User: The target is a thioredoxin-like protein from Acroporidae.
Target sequence: MAKGEIQSVKAFNDLLESSGEKLVVIDFYAEWCGPCRSVAPKLERMASEFPDVVFGKVNIENAKEVATIFTISSIPHFKLFKNKKEVSDIMGSNEANLKELIIAWKDVNVRTERPSLQRQTKLKD
Starting minibinder: SLNKRKILTITLYEKDDDGDDHKAILDYYLLDDGNIEVTPTFYIFDEKTGGYDEFIYVLTFPASKLSKRFGLVIEFAEKTMKELIKEVKSQ

Predicted structure:
């Protein structure tokens, strides 16, 4: 099961930094969201199935700064990152579609040839 | 460094809401190690300078996956273009 509750901009940035070249999947959710609760056990199984993928989650009520930076307007919303770059996202609770994205992206290496500090995902306080 | 051979180039064009033109050039290379390397290079118009800001990414995946990754790479480039346009306009 993913234990990766992210409660701050710093924690979000630290997770991306520490994840290296691994795919990072972030679940934006809220406790009041029925579909979010329904997909949670499926995400737990996915985390077990893909031990080389980093799973984290953001409660949009508790980590409002993070949710605002990403302009989250519909939940659940999943965002996928490689090497601090958001590579894909998907809204809704369709586990099969999310799994397909994970399978597709986990083996793609992503880097920048000449990074601008302002062009990578680094959330500002 | 690995030897590589260019096998494909795709150019994507985007006109934003202000009427400014942007583009991405996606060069696909076959590497000697059996991987495909794609180098999306984004040229984003910057009204503050009157010129283009350049952003370069590199995606690498096994050549055996090319057909399954083709659409994914295009979607990545389209998403990234929109994000870069927003970032450049917001500076």
């Amino acid at each position: 099961m993913a234990k990766g509750e992210i409660q701050s901009v710093k924690a979000f940035n630290d997770l991306l930094e520490s994840s290296g070249e691994k795919l990072v999947v972030i679940d934006f959710y809220a406790e009041w969201c029925g579909p979010c609760r329904s997909v949670a056990p499926k995400l737990e199984r996915m985390a077990s199935e893909f031990p080389d993928v980093v799973f984290g989650k953001v409660n949009i009520e508790n980590a409002k700064e993070v949710a605002t930076i990403f302009t989250i307007s519909s939940i659940p919303h999943f965002k996928l990152f490689k090497n601090k770059k958001e590579v894909s996202d998907i809204m809704g609770s369709n586990e099969a579609n999310l799994k397909e994205l994970i399978i597709a992206w986990k083996d793609v290496n992503v880097r920048t040839e000449r990074p601008s500090l302002q062009r990578q995902t680094k959330l500002k306080d | 460094s690995l030897n590589k051979r260019k096998i494909l180039t795709i150019t994507l064009y985007e006109k934003d809401d202000d009427g400014d033109d942007h583009k991405a050039i996606l060069d696909y290379y076959l590497l000697d190690d059996g991987n495909i390397e794609v180098t999306p290079t984004f040229y984003i118009f910057d009204e503050k300078t009157g010129g283009y800001d350049e952003f370069i990414y590199v995606l690498t995946f096994p050549a055996s996956k090319l057909s399954k990754r083709f659409g994914l790479v295009i979607e990545f480039a389209e998403k990234t273009m929109k994000e870069l346009i927003k970032e450049v306009k917001s500076q």

Expert: All structures and binding effects here are computed predictions, with no experimental measurements behind them.

User: The first design is p.Thr60Val, on the binder's fourth strand, where threonine forms a backbone hydrogen bond with target Asn109. What happens?

Expert: It is predicted to be neutral, so the starting design remains the reference. Valine keeps the bond, which needs no side-chain hydroxyl. The pose shifts, bringing binder Thr49 against target Arg119 and binder Tyr52 against target Gln120 and Lys122.

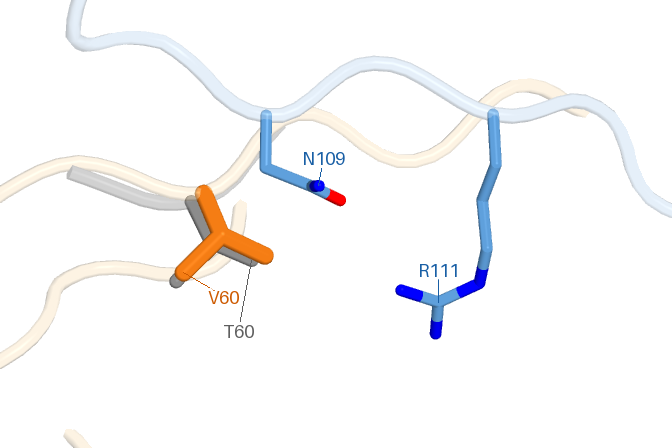
p.Thr60Val near target Asn109 and Arg111, with the old side chain gray, the new one orange and target residues blue. In every panel, a dashed line is a polar contact in that particular model; the discussion ignores those that don't recur across predictions.

User: On the same strand, Tyr57 rests against target Lys85 and Thr112. What about p.Tyr57Gln?

Expert: The calculation disfavors it. Glutamine hydrogen-bonds to Thr112 but leaves Lys85, and binder Leu72 and Lys79 lose contact with target Trp105 and Ser88, respectively. The ring's broad surface probably matters more than the added bond.

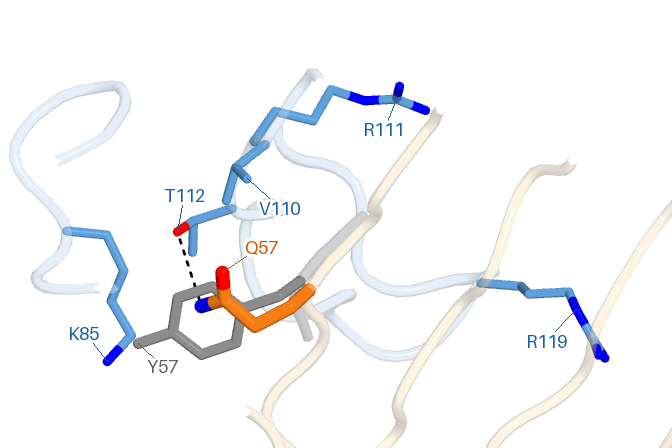
p.Tyr57Gln with target Lys85, Thr112 and Arg119.

User: Further along, Leu59 lies against target Trp105 and Val108. How does p.Leu59Gln fare?

Expert: It is predicted to weaken binding greatly. No reliable bound arrangement emerges, plausibly because a polar amide is a poor substitute for leucine on this hydrophobic patch.

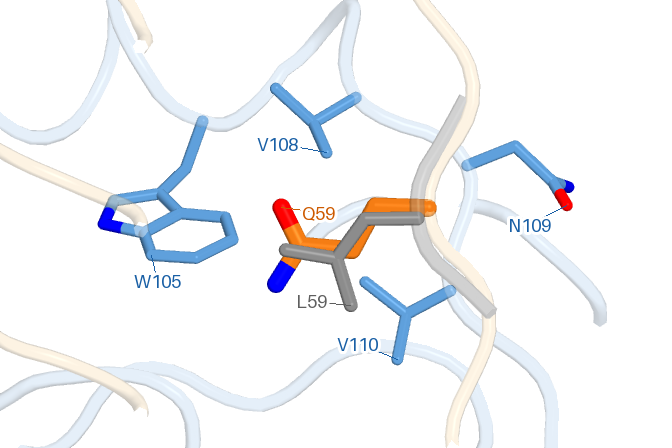
p.Leu59Gln overlaid on the reference pose, beside target Trp105 and Val108.

User: Phe55, earlier in that strand, touches target Arg119. What does p.Phe55Glu do?

Expert: Predicted binding is about unchanged. Glutamate forms a salt bridge with Arg119, and binder Glu37 gains one with target Arg111. Charge pairing may simply offset the lost ring contact.

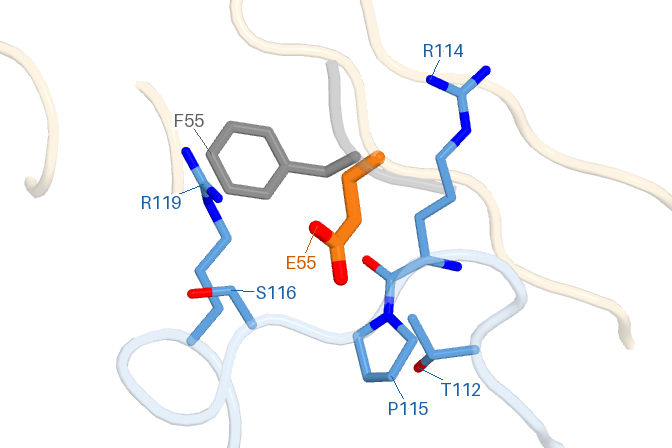
p.Phe55Glu with target Arg114, Ser116 and Arg119.

User: In the binder's helix, Phe76 contacts target Lys85, Val87 and Trp105. And p.Phe76His?

Expert: That replacement is strongly disfavored by the calculation, which yields no dependable pose. Histidine's smaller, more polar ring probably covers the valine and tryptophan poorly.

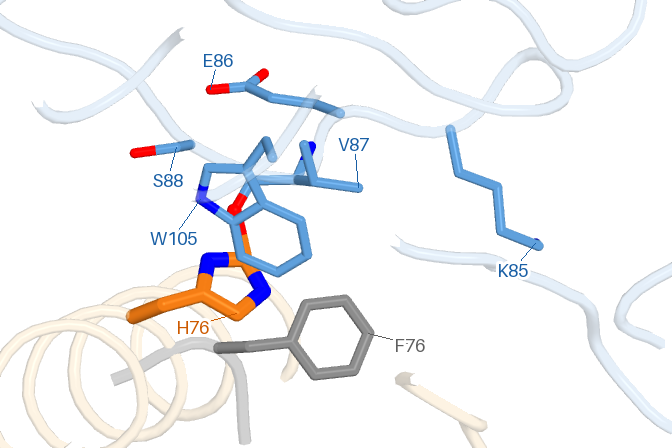
p.Phe76His with target Lys85, Val87 and Trp105.

User: Back at Leu59, which meets target Trp105 and Val108, what about p.Leu59Val?

Expert: This design is predicted to bind more weakly, though the loss is smaller than with glutamine. Valine touches target Val110 instead of leucine's partners, suggesting that the position needs reach as well as hydrophobicity.

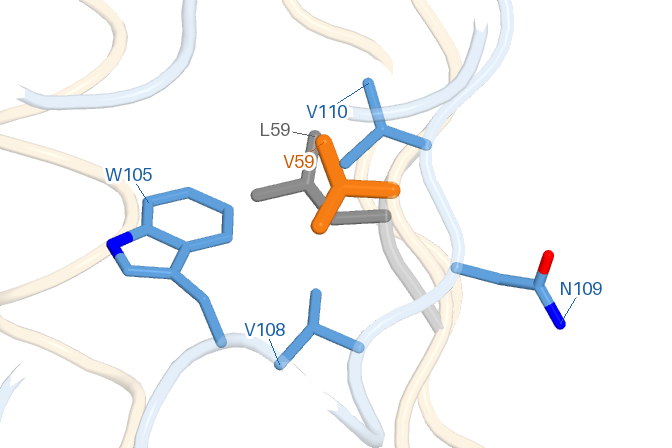
p.Leu59Val with target Trp105, Val108 and Val110.

User: Leu72 in the helix sits against target Ala104 and Trp105. How does p.Leu72Asn compare?

Expert: It is predicted to be neutral. Asparagine loses Ala104 but still meets Trp105. This position may lie nearer the patch's edge, where a polar group can stay hydrated.

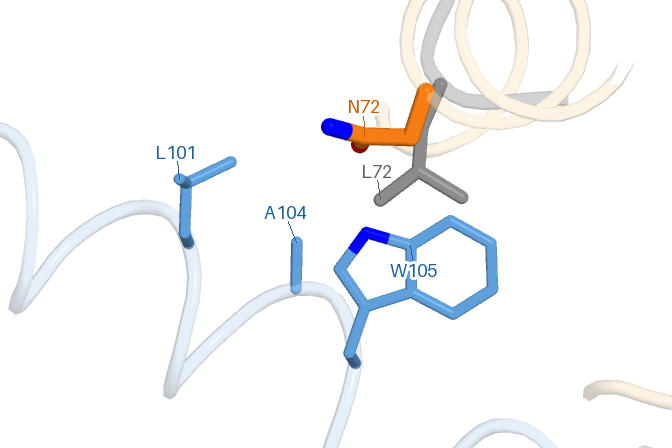
p.Leu72Asn with target Leu101, Ala104 and Trp105.

User: Returning to the strand's Phe55 and its contact with target Arg119, what does p.Phe55Met give?

Expert: It is predicted to strengthen binding, and this design becomes the reference. Methionine lies along target Arg114, Ser116 and Leu117 instead. Its flexible chain probably fits this loop more closely than phenylalanine or glutamate, which both engage Arg119.

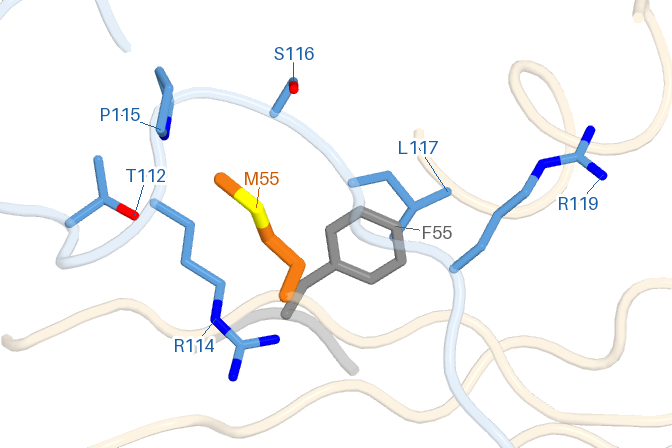
p.Phe55Met with target Arg114, Ser116, Leu117 and Arg119.

User: Next door, Glu54 has a salt bridge with target Arg114 and a backbone hydrogen bond with target Gln118. What follows from p.Glu54Lys?

Expert: Much weaker binding is predicted. Both interactions disappear, and lysine only grazes target Pro115. Placing a positive charge near Arg114 likely adds repulsion to the loss of attraction.

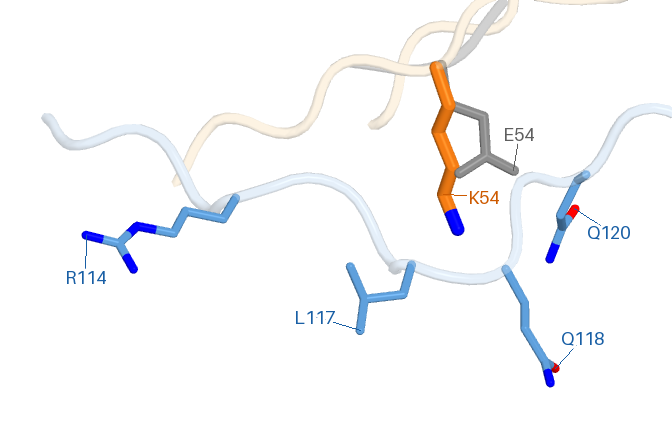
p.Glu54Lys with target Arg114, Gln118 and Gln120.

User: The helix's Glu83 forms a salt bridge with target Lys85 but also sits near the like-charged target Glu86. What about p.Glu83Tyr?

Expert: The calculation strongly disfavors it. Tyrosine finds no lasting partner on the target. The salt bridge seems to be worth more than any relief from repulsion by Glu86.

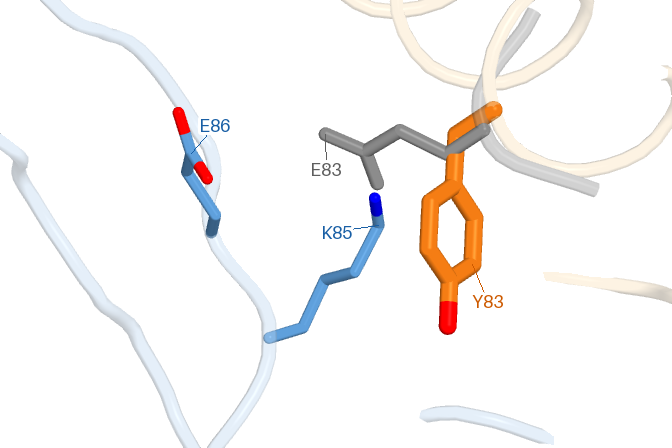
p.Glu83Tyr with target Lys85 and Glu86.

User: And p.Glu83His, replacing the same partner of target Lys85?

Expert: It too is predicted to be highly deleterious. Histidine makes no persistent target contact either. Neither ring supplies a negative charge, which is probably what this site needs.

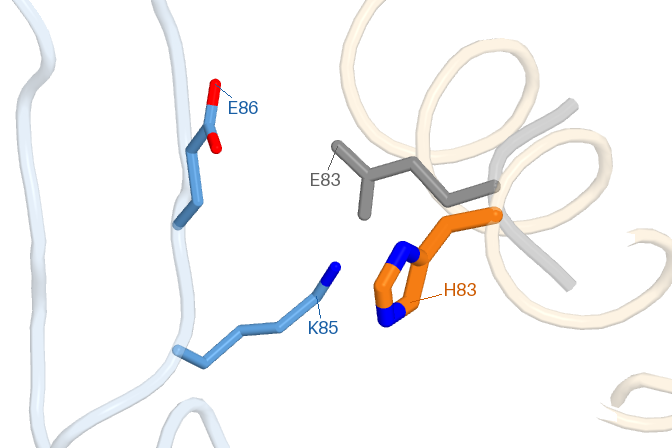
p.Glu83His with target Lys85 and Glu86.

User: One helical turn away, Thr80 touches and hydrogen-bonds to target Lys85. How does p.Thr80Ala do?

Expert: This design is predicted to bind far more weakly. Alanine has no stable hold on the target, although binder Met55 picks up target Pro115. Threonine's hydroxyl and extra bulk likely help secure Lys85.

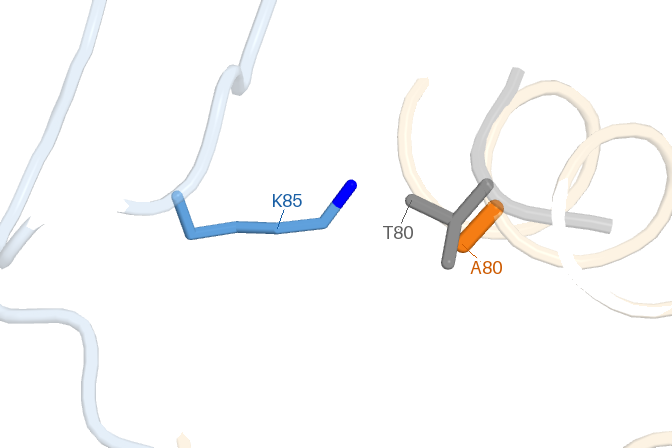
p.Thr80Ala beside target Lys85.

User: What about p.Glu54His, at the strand residue that engages target Arg114 and Gln118?

Expert: It is predicted to weaken binding, though less than lysine. A backbone hydrogen bond to target Ser116 replaces the former interactions, and apparently cannot compensate for them.

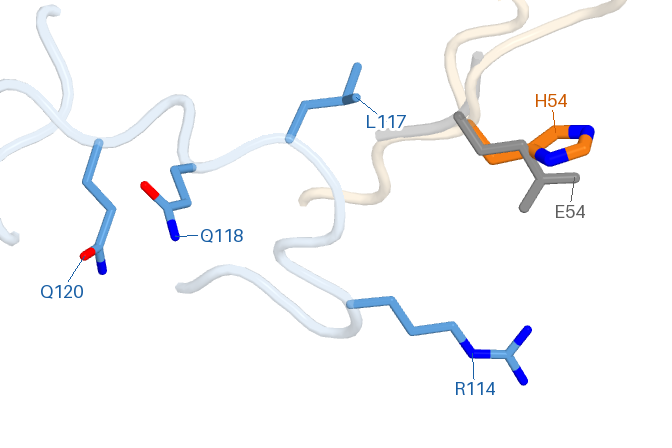
p.Glu54His with target Arg114, Gln118 and Gln120.

User: Leu84 in the helix leans on target Leu117. What is the effect of p.Leu84Glu?

Expert: The calculation shows little difference, so the reference stands. Glutamate forms a salt bridge with target Arg119, binder Ile56 gains contact and a backbone bond with target Arg114, and binder Gln91 meets target Gln118. These gains may merely balance the lost hydrophobic contact.

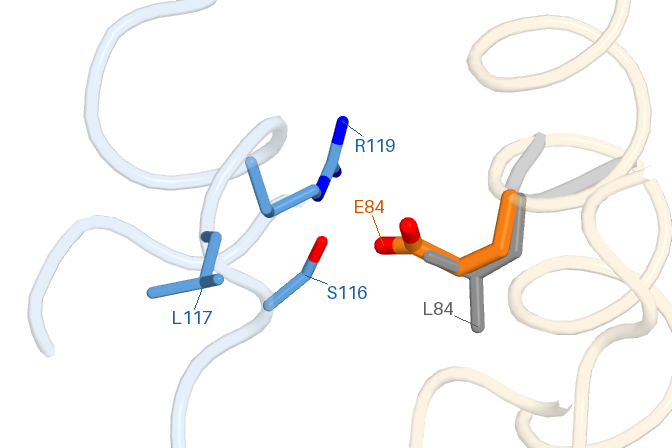
p.Leu84Glu with target Ser116, Leu117 and Arg119.

User: How does p.Glu54Gln compare, given glutamate's links to target Arg114 and Gln118?

Expert: It is disfavored by the calculation. Glutamine loses both links and just brushes target Pro115. Since it is nearly glutamate's shape, the missing charge is the likely cause.

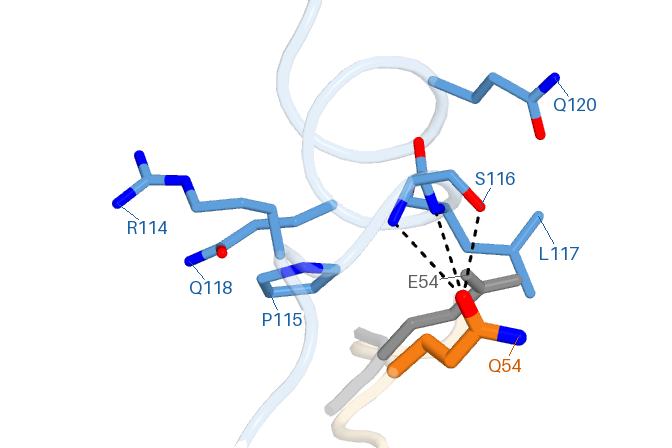
p.Glu54Gln with target Arg114, Pro115 and Gln118.

User: The binder's helical Lys79 forms salt bridges with target Glu86 and Asp89 and touches target Val87 and Ser88, with the target's own Lys79 nearby. What about p.Lys79Thr?

Expert: A large loss of binding is predicted. Threonine keeps no consistent target contact, presumably lacking both the length and the charge to engage those acidic residues.

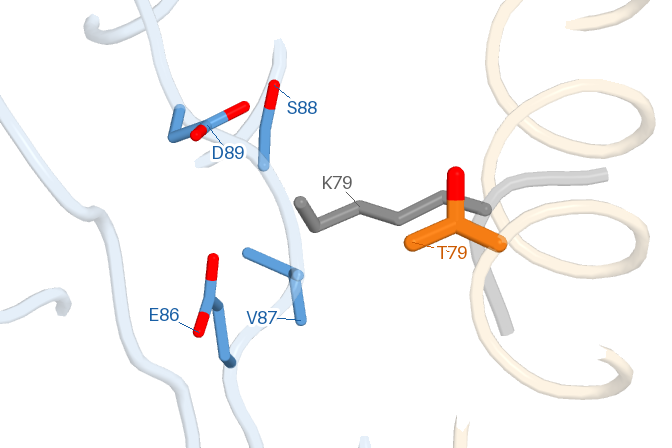
p.Lys79Thr with target Glu86, Val87, Ser88 and Asp89.

User: Phe61, on the fourth strand, lies against target Val108. What does p.Phe61Lys do?

Expert: It is predicted to be severely deleterious. Lysine still touches Val108 and hydrogen-bonds to the backbone of target Ala104, while binder Arg69 loses its bond there. Binder Lys65 gains a salt bridge with target Asp107. These contacts alone don't explain so large a drop, but a charge replacing the ring beside the hydrophobic patch may be costly.

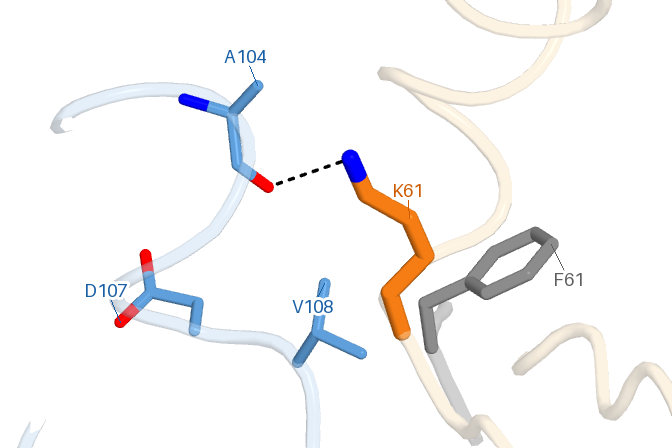
p.Phe61Lys with target Ala104, Asp107 and Val108.

User: And p.Glu54Ser, again at the partner of target Arg114 and Gln118?

Expert: Weaker binding is predicted. Serine makes only glancing contact with target Ser116. Every replacement here loses the backbone bond along with the salt bridge, suggesting that glutamate's charge helps hold the target loop in place.

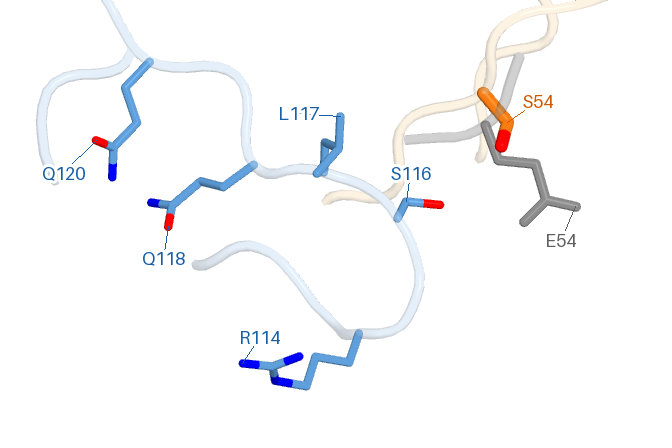
p.Glu54Ser with target Arg114, Ser116 and Gln118.

User: Arg69 in the helix touches target Ala104 and hydrogen-bonds to its backbone. How does p.Arg69Met fare?

Expert: The calculation favors it, making it the new reference. Methionine gives up the hydrogen bond but nestles against target Ala104, Trp105 and Val108. Binder Leu59 also reaches target Val110, and binder Glu54 hydrogen-bonds to target Gln120. A nonpolar chain probably suits this patch better than a charged one.

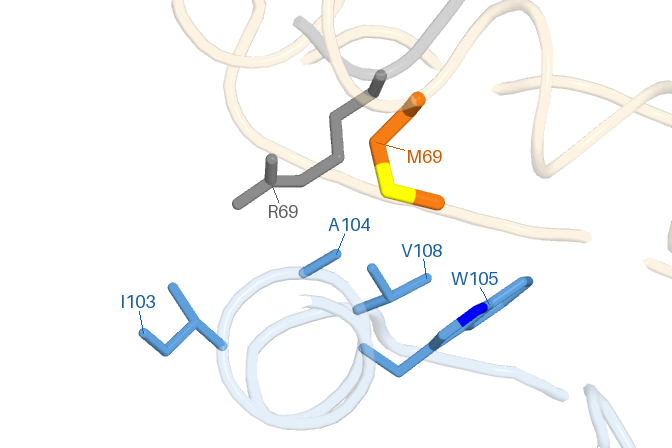
p.Arg69Met with target Ala104, Trp105 and Val108.

User: Which design is best overall, and what does this target want from a binder?

Expert: The best carries p.Phe55Met and p.Arg69Met. It is predicted to bind much more tightly than the start, with a confidently modelled interface.
Final sequence: SLNKRKILTITLYEKDDDGDDHKAILDYYLLDDGNIEVTPTFYIFDEKTGGYDEMIYVLTFPASKLSKMFGLVIEFAEKTMKELIKEVKSQ

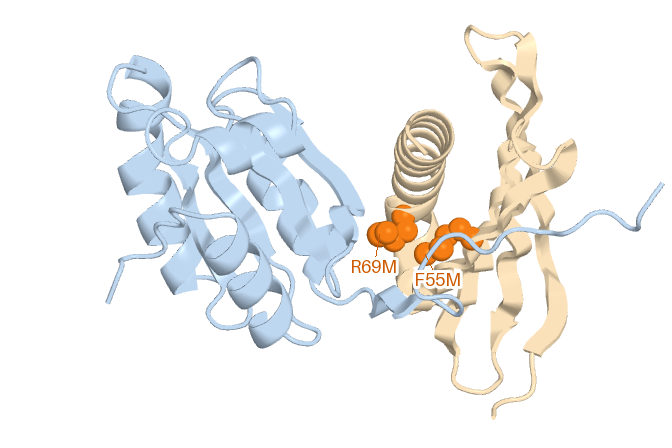
The final complex, with the target pale blue, the binder pale orange and the changed side chains as orange spheres.

The predictions favor a binder strand whose Ile56, Val58 and Thr60 pair through their backbones with target Glu113, Arg111 and Asn109. Beside it, the target patch around Trp105 and Val108 prefers sizeable nonpolar side chains, supplied by binder Leu59, Phe61, Met69 and Phe76. Target Lys85 is best met by binder Tyr57's ring, Thr80's hydroxyl and Glu83's negative charge, while target Glu86 and Asp89 call for a long, positive residue at binder position 79. The target loop starting at Arg114 favors acidic Glu54 and flexible Met55 on the binder.

Binder positions 60, 72 and 84 tolerate the replacements tried. The predictions argue against polar residues at 59, 61 or 76, shortening 57, 59 or 80, and removing the charges at 54, 79 or 83, with charge reversal the costliest change at 54.